# Shaping a minibinder for a fungal nucleotidyl transferase domain protein

Our target is a polymerase nucleotidyl transferase domain-containing protein from Aspergillaceae.

Target sequence: MEQMQQQLLQNPFHHLDVVAKEVSTALTSAKCRHGFVNGYAASLVGGTRLTDDVDVIVDADPAEARNLLLRANSCFQVTQANKLVFIGEADATSIELLRGGQTQQLKLPEASSAPLHEVTHGELSGRIDDDKPIPIIHPSVLVLTKTKRWAIYAESTRPKSLKKARGDVADIETILEWLAKHNLCINFTGYPEKPKEELICGVRKLYQMNVAIRPLLKSTMEPQDFGRISS

Starting minibinder: MSKEVKREIKKAPILLFYIVVRLQQQGFKDKELVERAEKAIKELVEIITKPFSDEERVIRLKKLKEILEELLGELKAEDRQ

Predicted structure:
């Protein structure tokens, strides 16, 4: 019983944190600018949702970045399904290397210039035990990437899409709470790959459909931008 | 124990981790919140270790998740003050 209680108090994301540090070490050594995104990044700012994958935007061709990882550490491998994984002690962790998009609607923040936030021991001491910070897309931009994806699924009646939309709202709320705690606002100019008008429309839809997060939106938006979503 | 129940069991430790971290940051000074967290840990251990049916585990996990979410919400509200 006491041994089980101690096990339950350990970092539940340890296996992902190991992978993220190995990915970041290899990319940094190759001078490849990068930042973690999606569910794993949300977990680093307080997200409580279960997540199984590590997604990272990279300032390189994804195939070249994959080769960098494969050469850096034998625990990086490619499965029969052509998926990049990291072979840990217990399980394999899937890794997605991301860059760009083919249309303006699909365009991700460019890793070459996107604002980054370094998650450090002092910020998350129960989880980050050493001085190697983990770079994520800055939460002021990460929230916009999550809102864009949420908007795709927000009005769907399909069960899988609704579950994904609810998960995105939970992550958005966590990110907004982080921004509010740090006296920061949503940074539309940090995501120039998307027109601000499109990003504002997504946030307006979020405001209209999710009454519970409206106070967080008010406290994390410049007054001019908040006026555009609340009217 | 089904695969779905095993996955649901994995979600509670995530909530507990952040609850304990926040209690530690406060120095464990709020004894009511500490006691609620301790009771939640014991309930999770029982859900994992005792020979409950899958149906009983699901019912208990749902109640536990609600307790953990409420506790985490109260701790988050204190941090903003």
């Amino acid at each position: 019983m006491e041994q089980m209680q101690q096990q339950l108090l350990q970092n539940p994301f340890h296996h992902l944190d190991v992978v993220a540090k190995e990915v970041s070490t290899a990319l940094t050594s190759a001078k490849c600018r990068h930042g973690f995104v999606n569910g794993y990044a949300a977990s680093l700012v307080g997200g409580t949702r279960l997540t199984d994958d590590v997604d990272v935007i990279v300032d390189a061709d994804p195939a070249e970045a994959r080769n960098l990882l494969l050469r850096a550490n034998s625990c990086f491998q490619v499965t029969q399904a052509n998926k990049l994984v990291f072979i840990g002690e217990a399980d394999a962790t899937s890794i997605e290397l991301l860059r760009g998009g083919q249309t303006q609607q699909l365009k991700l923040p460019e890793a070459s210039s996107a604002p980054l936030h370094e998650v450090t021991h002092g910020e998350l001491s129960g989880r980050i035990d050493d001085d190697k910070p983990i770079p994520i897309i800055h939460p002021s931009v990460l929230v916009l990437t999550k809102t864009k994806r949420w908007a795709i699924y927000a009005e769907s009646t399909r069960p899988k899409s609704l579950k994904k939309a609810r998960g995105d709202v939970a992550d958005i709320e966590t990110i907004l709470e982080w921004l509010a705690k740090h006296n920061l606002c949503i940074n539309f100019t940090g995501y120039p790959e998307k027109p601000k008008e499109e990003l504002i429309c997504g946030v307006r839809k979020l405001y209209q459909m999710n009454v519970a997060i409206r106070p967080l939106l008010k406290s994390t938006m410049e007054p001019q931008d908040f006026g555009r979503i609340s009217s | 124990m089904s695969k779905e129940v095993k996955r649901e069991i994995k979600k509670a430790p995530i909530l507990l981790f952040y609850i304990v971290v926040r209690l530690q940051q406060q120095g464990f000074k709020d004894k009511e919140l500490v006691e609620r967290a301790e009771k939640a840990i014991k309930e999770l251990v029982e859900i994992i270790t005792k020979p409950f049916s899958d149906e009983e585990r699901v019912i208990r996990l749902k109640k536990l998740k609600e307790i953990l979410e409420e506790l985490l919400g109260e701790l988050k509200a204190e941090d903003r003050q």

Every structure and binding outcome here is predicted, not measured.

## P13H

Per the model, P13H probably boosts affinity for the target by a wide margin. Proline, in the binder's first helix, only rests against target L8. Histidine keeps that contact, reaches target P12 and hydrogen-bonds to the backbone of target L8 and Q10. Binder K10 also gains a hold on P12, including a backbone hydrogen bond. These new bonds plausibly explain the gain, and losing a proline may steady the helix. We carry P13H forward.

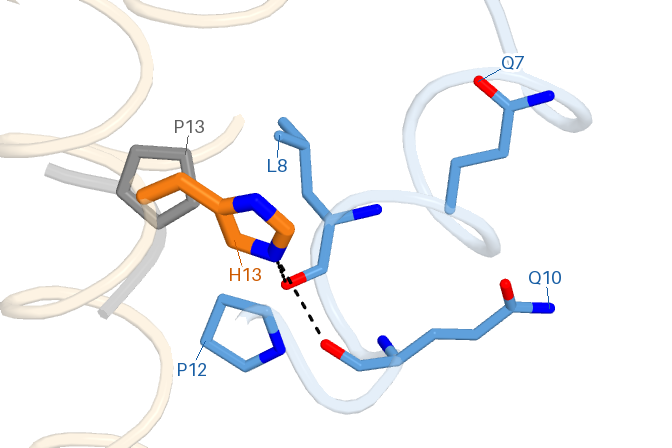
P13H beside target Q7, L8, Q10 and P12, with the old side chain gray, the new one orange and target residues blue. Dashes in these pictures mark polar contacts in a single prediction; the text counts only contacts that most of the models share.

## R80K

With R80K on the binder, predicted affinity roughly matches the incumbent's. Arginine, in the binder's tail, forms a salt bridge with target E177, while lysine finds no lasting partner. That bridge seems dispensable, and the incumbent stays.

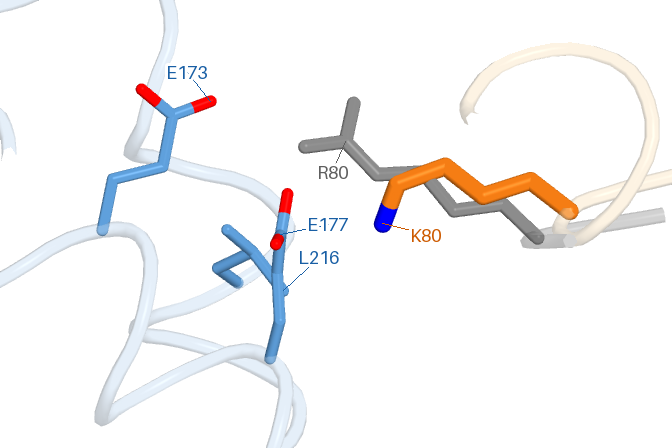
R80K with target E173, E177 and L216.

## I14M, Y18R, V45T and L72M

We try I14M, Y18R, V45T and L72M together, and modelled binding drops sharply. In the incumbent, I14 nestles among target P12, F13, T48 and L50, while Y18 lies against F13, G46 and T48 and hydrogen-bonds to R127 and the S43 backbone. Binder V45 meets the target's opening helix, and L72 grazes T48. The model cannot place the variant reliably, so we have no new contacts to read and cannot single out a mutation.

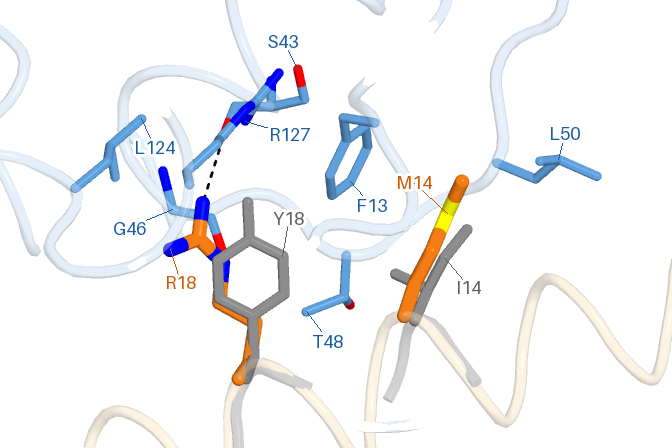
Y18R and I14M with target F13, S43, G46, T48, L50, L124 and R127.

## I14L, L15V, L44F and V45I

Introducing I14L, L15V, L44F and V45I greatly decreases predicted affinity. Binder L14 and F44 keep their predecessors' partners, but the shorter V15 hardly reaches target T48, and I45 retains target M4 while losing M1 and Q5. Binder K10 also lets go of target P12, and binder I48 of M4. All four swaps are hydrophobic, which suggests that shape matters here as well as greasiness.

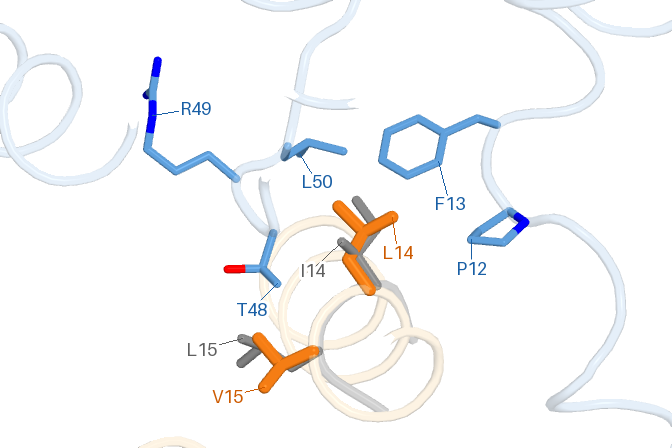
I14L and L15V with target P12, F13, T48, R49 and L50.

## R7E, V21T, L44M and V45M

Should the binder carry R7E, V21T, L44M and V45M, its affinity is expected to fall. Glutamate at 7 still touches target L50 but forfeits the salt bridge to D52, and T21 loses a faint contact with target S125. The methionines keep the old contacts, with M45 adding target L8, yet binder K10 slips off target P12. That slip or the charge reversal could be responsible.

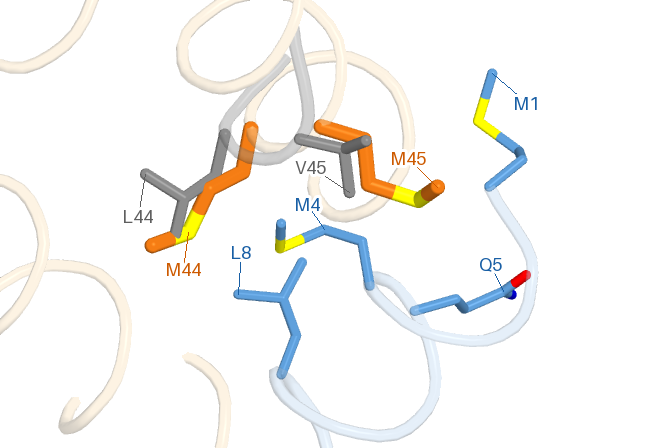
V45M and L44M with target M1, M4, Q5 and L8.

## K10R

Per the model, K10R probably leaves affinity about where it is. Both side chains lie against target L50, but arginine exchanges lysine's hold on target P12 for a salt bridge to D52. It looks like an even trade, and we keep lysine.

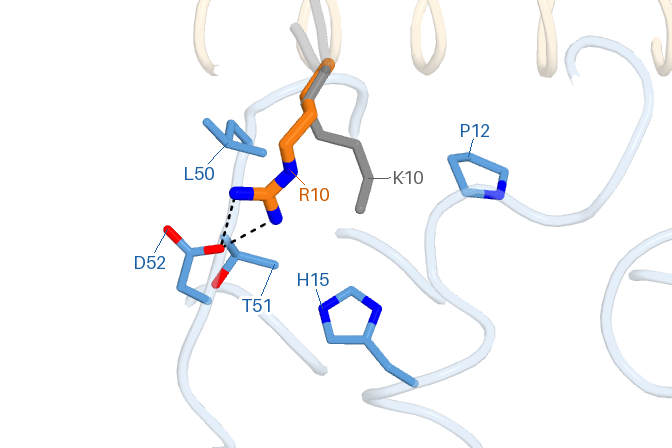
K10R with target P12, H15, L50, T51 and D52.

## V45A

With V45A on the binder, predicted affinity increases relative to the incumbent. Valine, in the second helix, touches target M1, M4 and Q5, whereas alanine touches only M4. The contacts alone don't explain this. Perhaps a small side chain lets the helices sit together more comfortably, and alanine also favors helix formation. V45A joins P13H in the incumbent.

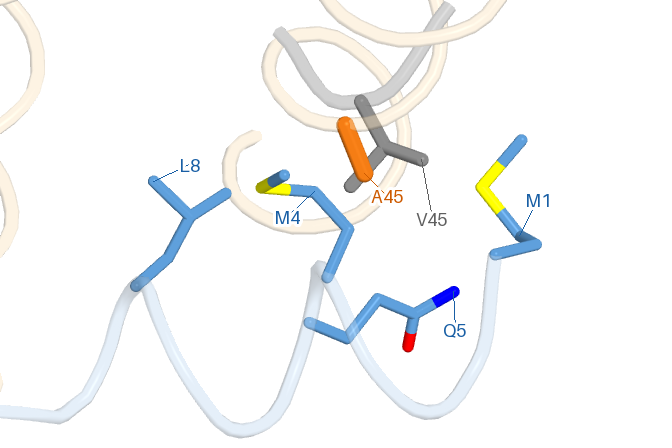
V45A with target M1, M4, Q5 and L8.

## R7M, K11E, F17L and K42I

We try R7M, K11E, F17L and K42I, and modelled binding drops steeply. The incumbent's F17 spans two target loops, touching Q10, N11 and P12 on one and G126 and R127 on the other. Binder R7 and K11 flank target L50, while K42 only brushes M1 and Q5. The variant has no dependable placement. Losing the aromatic ring is a reasonable suspect, but this round doesn't isolate it.

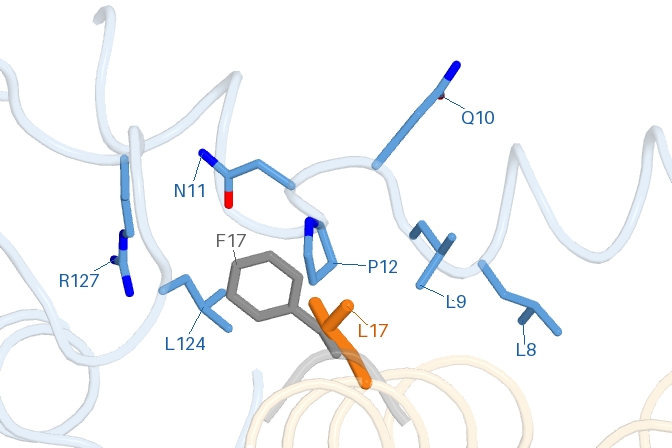
F17L with target L8, L9, Q10, N11, P12, L124 and R127.

## H13N, Y18H, L44Y and E46A

Introducing H13N, Y18H, L44Y and E46A lowers predicted affinity. Asparagine at 13 loses histidine's backbone hydrogen bonds and only skims target P12. Histidine at 18 keeps target G46 and T48 and adds L124, but gives up F13 and tyrosine's hydrogen bonds. Binder Y44 and A46 lose target L8 and M1, respectively, and the whole binder shifts. Several anchors loosen at once, so the cost may be shared.

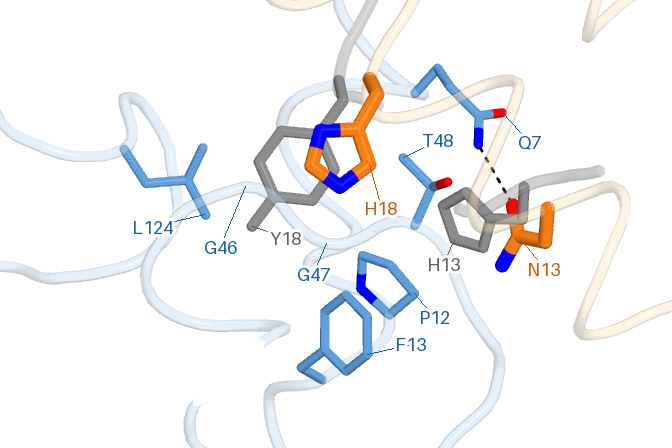
Y18H and H13N with target Q7, P12, F13, G46, G47, T48 and L124.

## L15D

Should the binder carry L15D, its affinity is predicted to fall. Leucine in the first helix leans on target T48, which aspartate scarcely reaches. We likely lose a useful nonpolar contact and put a charge where it has no partner.

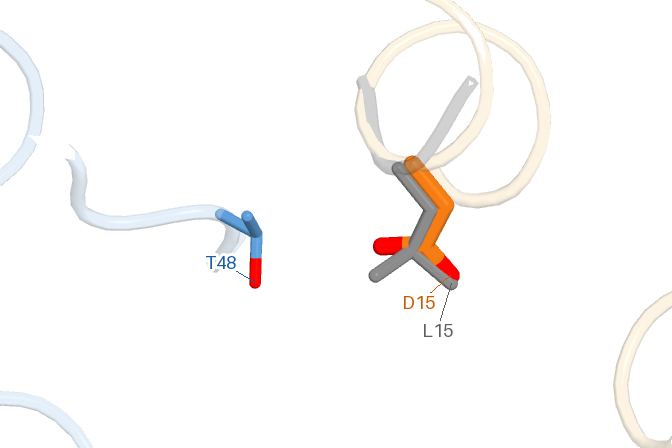
L15D with target T48.

## K11R, I41V, A45G and I48K

Per the model, combining K11R, I41V, A45G and I48K probably lowers affinity. Binder R11 keeps target L50 but sits near the similarly charged K163. Binder V41 moves from target Q5 to M4, Q7 and L8. Glycine at 45 loses target M4, lysine at 48 loses both M4 and L8, and binder H13 releases L8. The likely theme is poorer coverage of the target's hydrophobic opening helix.

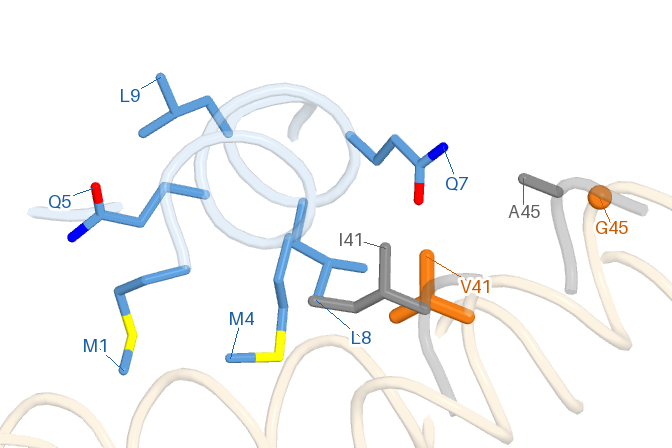
I41V and A45G with target M1, M4, Q5, Q7, L8 and L9.

## A45G

With A45G alone, predicted affinity decreases relative to the incumbent. Alanine's methyl group sits against target M4, while glycine makes only glancing contact with M1, M4 and L8. Smaller helps only up to a point, presumably because glycine removes that methyl and makes the helix floppier. It may account for some of the previous round's loss.

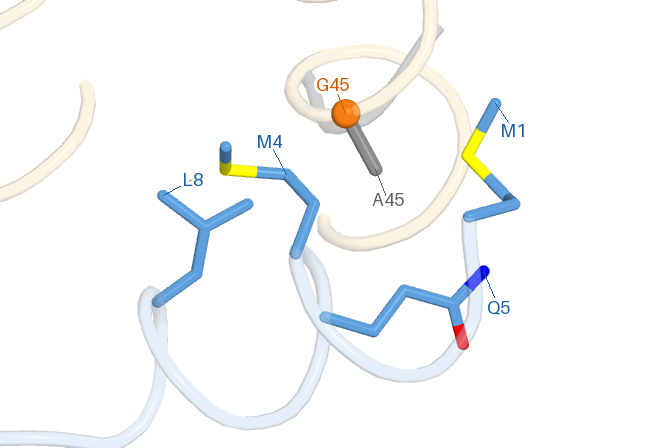
A45G with target M1, M4, Q5 and L8.

## I41L

We try I41L, and binding holds about steady, per the model. Isoleucine in the second helix touches target Q5, and leucine extends to L8 and L9 as well. The broader contact brings no clear benefit, so the incumbent stands.

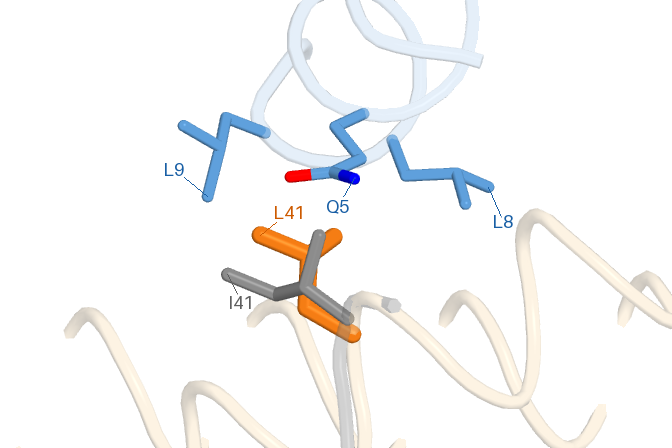
I41L with target Q5, L8 and L9.

## K11L, L15I, Y18R and E46Q

Introducing K11L, L15I, Y18R and E46Q decreases predicted affinity substantially. Binder I15 and Q46 keep target T48 and M1, respectively, but L11 has only a weak hold on L50. Arginine at 18 hydrogen-bonds to the backbone of target S43, G46 and G47, yet loses F13 and brings a positive charge close to R127. Binder R7 also loses its bridge to target D52. Repulsion from R127 would fit both steep declines involving Y18R, though other mutations accompany it each time.

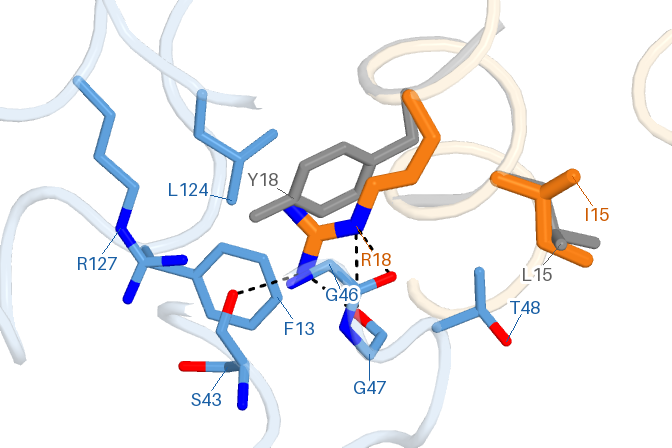
Y18R and L15I with target F13, S43, G46, G47, T48, L124 and R127.

## T49L

Should the binder carry T49L, its affinity is expected to hold roughly steady. Threonine in the second helix meets target M4, and leucine adds M1. A nonpolar side chain suits these methionines, but extra contact at the target's very tip seems worth little. We keep the incumbent.

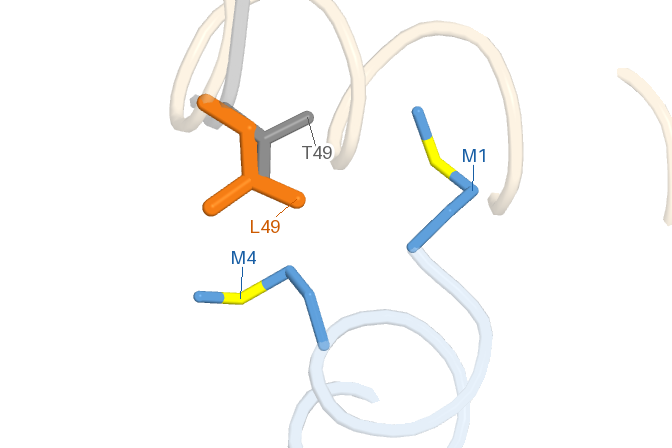
T49L with target M1 and M4.

## R7Y, K10S, Q25V and R80M

Per the model, R7Y, K10S, Q25V and R80M together probably reduce affinity. Binder Y7 and S10 still touch target L50, but the bridge to D52 and the hold on P12 are gone. Binder V25 loses a faint contact with target E123, and M80 loses the bridge to E177. K10R gives up P12 harmlessly while gaining a salt bridge, so the trouble here may be several losses without compensation.

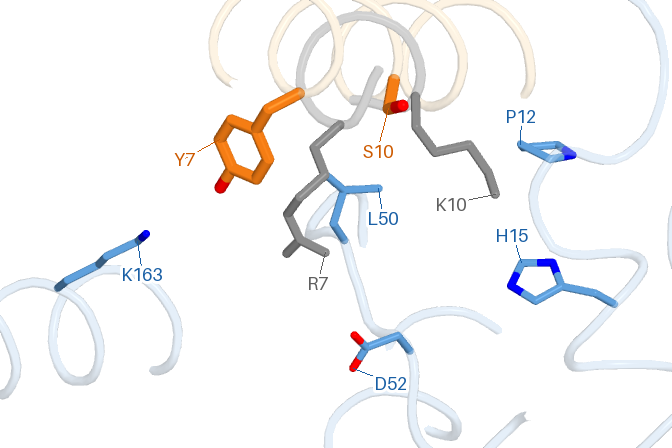
R7Y and K10S with target P12, H15, L50, D52 and K163.

## R7V

With R7V on the binder, predicted affinity is about level with the incumbent's. Valine cannot bridge to target D52 and hardly reaches L50. So losing that salt bridge is unlikely, by itself, to explain the earlier declines. The incumbent keeps arginine.

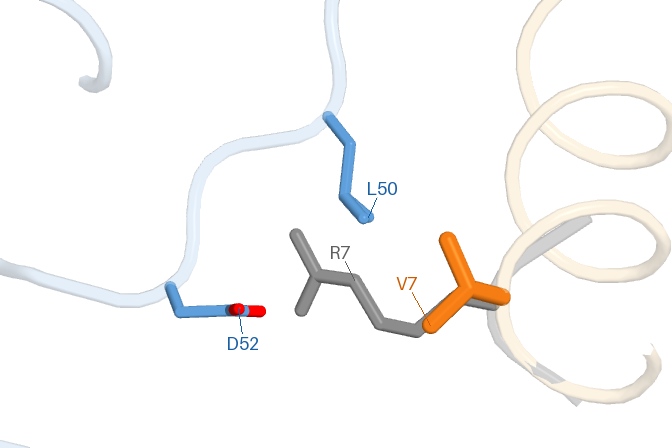
R7V with target L50 and D52.

## F17W, V21Y, I41L and T49L

We try F17W, V21Y, I41L and T49L, and binding rises, per the model. Tryptophan keeps phenylalanine's partners on both target loops and adds L9, hydrogen-bonding to its backbone. Where V21 has no lasting contact, tyrosine lies against target L124 and G126 and bonds to the S125 backbone. The leucines repeat their earlier contacts with the target's opening helix, while binder Y18 gives up its hydrogen bonds.

Each leucine is neutral alone, which points toward the aromatic pair, though we cannot separate those two or exclude cooperation among all four. We carry the whole set forward.

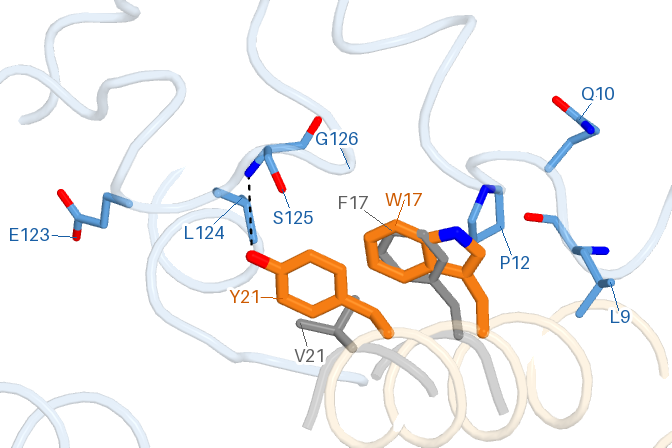
F17W and V21Y with target L9, Q10, P12, E123, L124, S125 and G126.

## The resulting design

The best design overall carries P13H, F17W, V21Y, I41L, V45A and T49L. Its modelled interface is confident, and it is predicted to bind far better than the starting design.

Final sequence: MSKEVKREIKKAHILLWYIVYRLQQQGFKDKELVERAEKALKELAEIILKPFSDEERVIRLKKLKEILEELLGELKAEDRQ

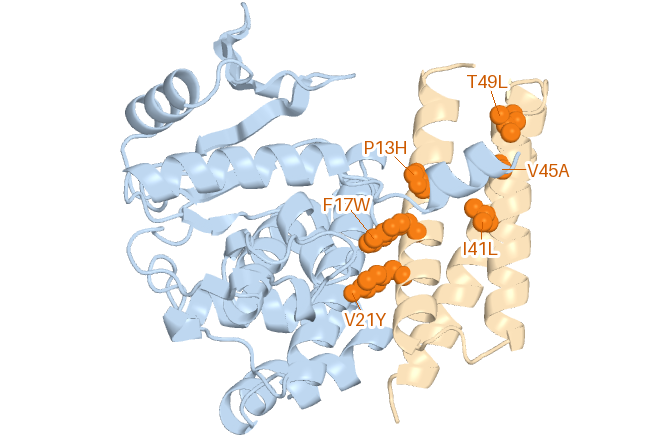
The final complex, with the target pale blue, the binder pale orange and side chains that differ from the start as orange spheres.

## What this target wants

The predictions favor a first helix whose rings both cover the target's surface and hydrogen-bond to its exposed backbone. Histidine at binder position 13 has the clearest support. Tryptophan at 17 and tyrosine at 21 are favored as part of a set, engaging target L9 to P12 and the L124 to R127 loop. Leucine at 15 suits target T48. Keeping I14 and Y18 also looks prudent, although they change only in groups.

On the second helix, the predictions favor alanine at 45, with hydrophobic residues at 41, 44 and 48 facing the stretch from target M4 to L9. Position 49 accepts threonine or leucine, position 10 accepts lysine or arginine, and the salt bridges from 7 and 80 appear individually optional.

The model argues against aspartate at 15 and glycine at 45. More tentatively, it disfavors arginine at 18 beside target R127, a smaller side chain at 17, and shedding several polar contacts at once.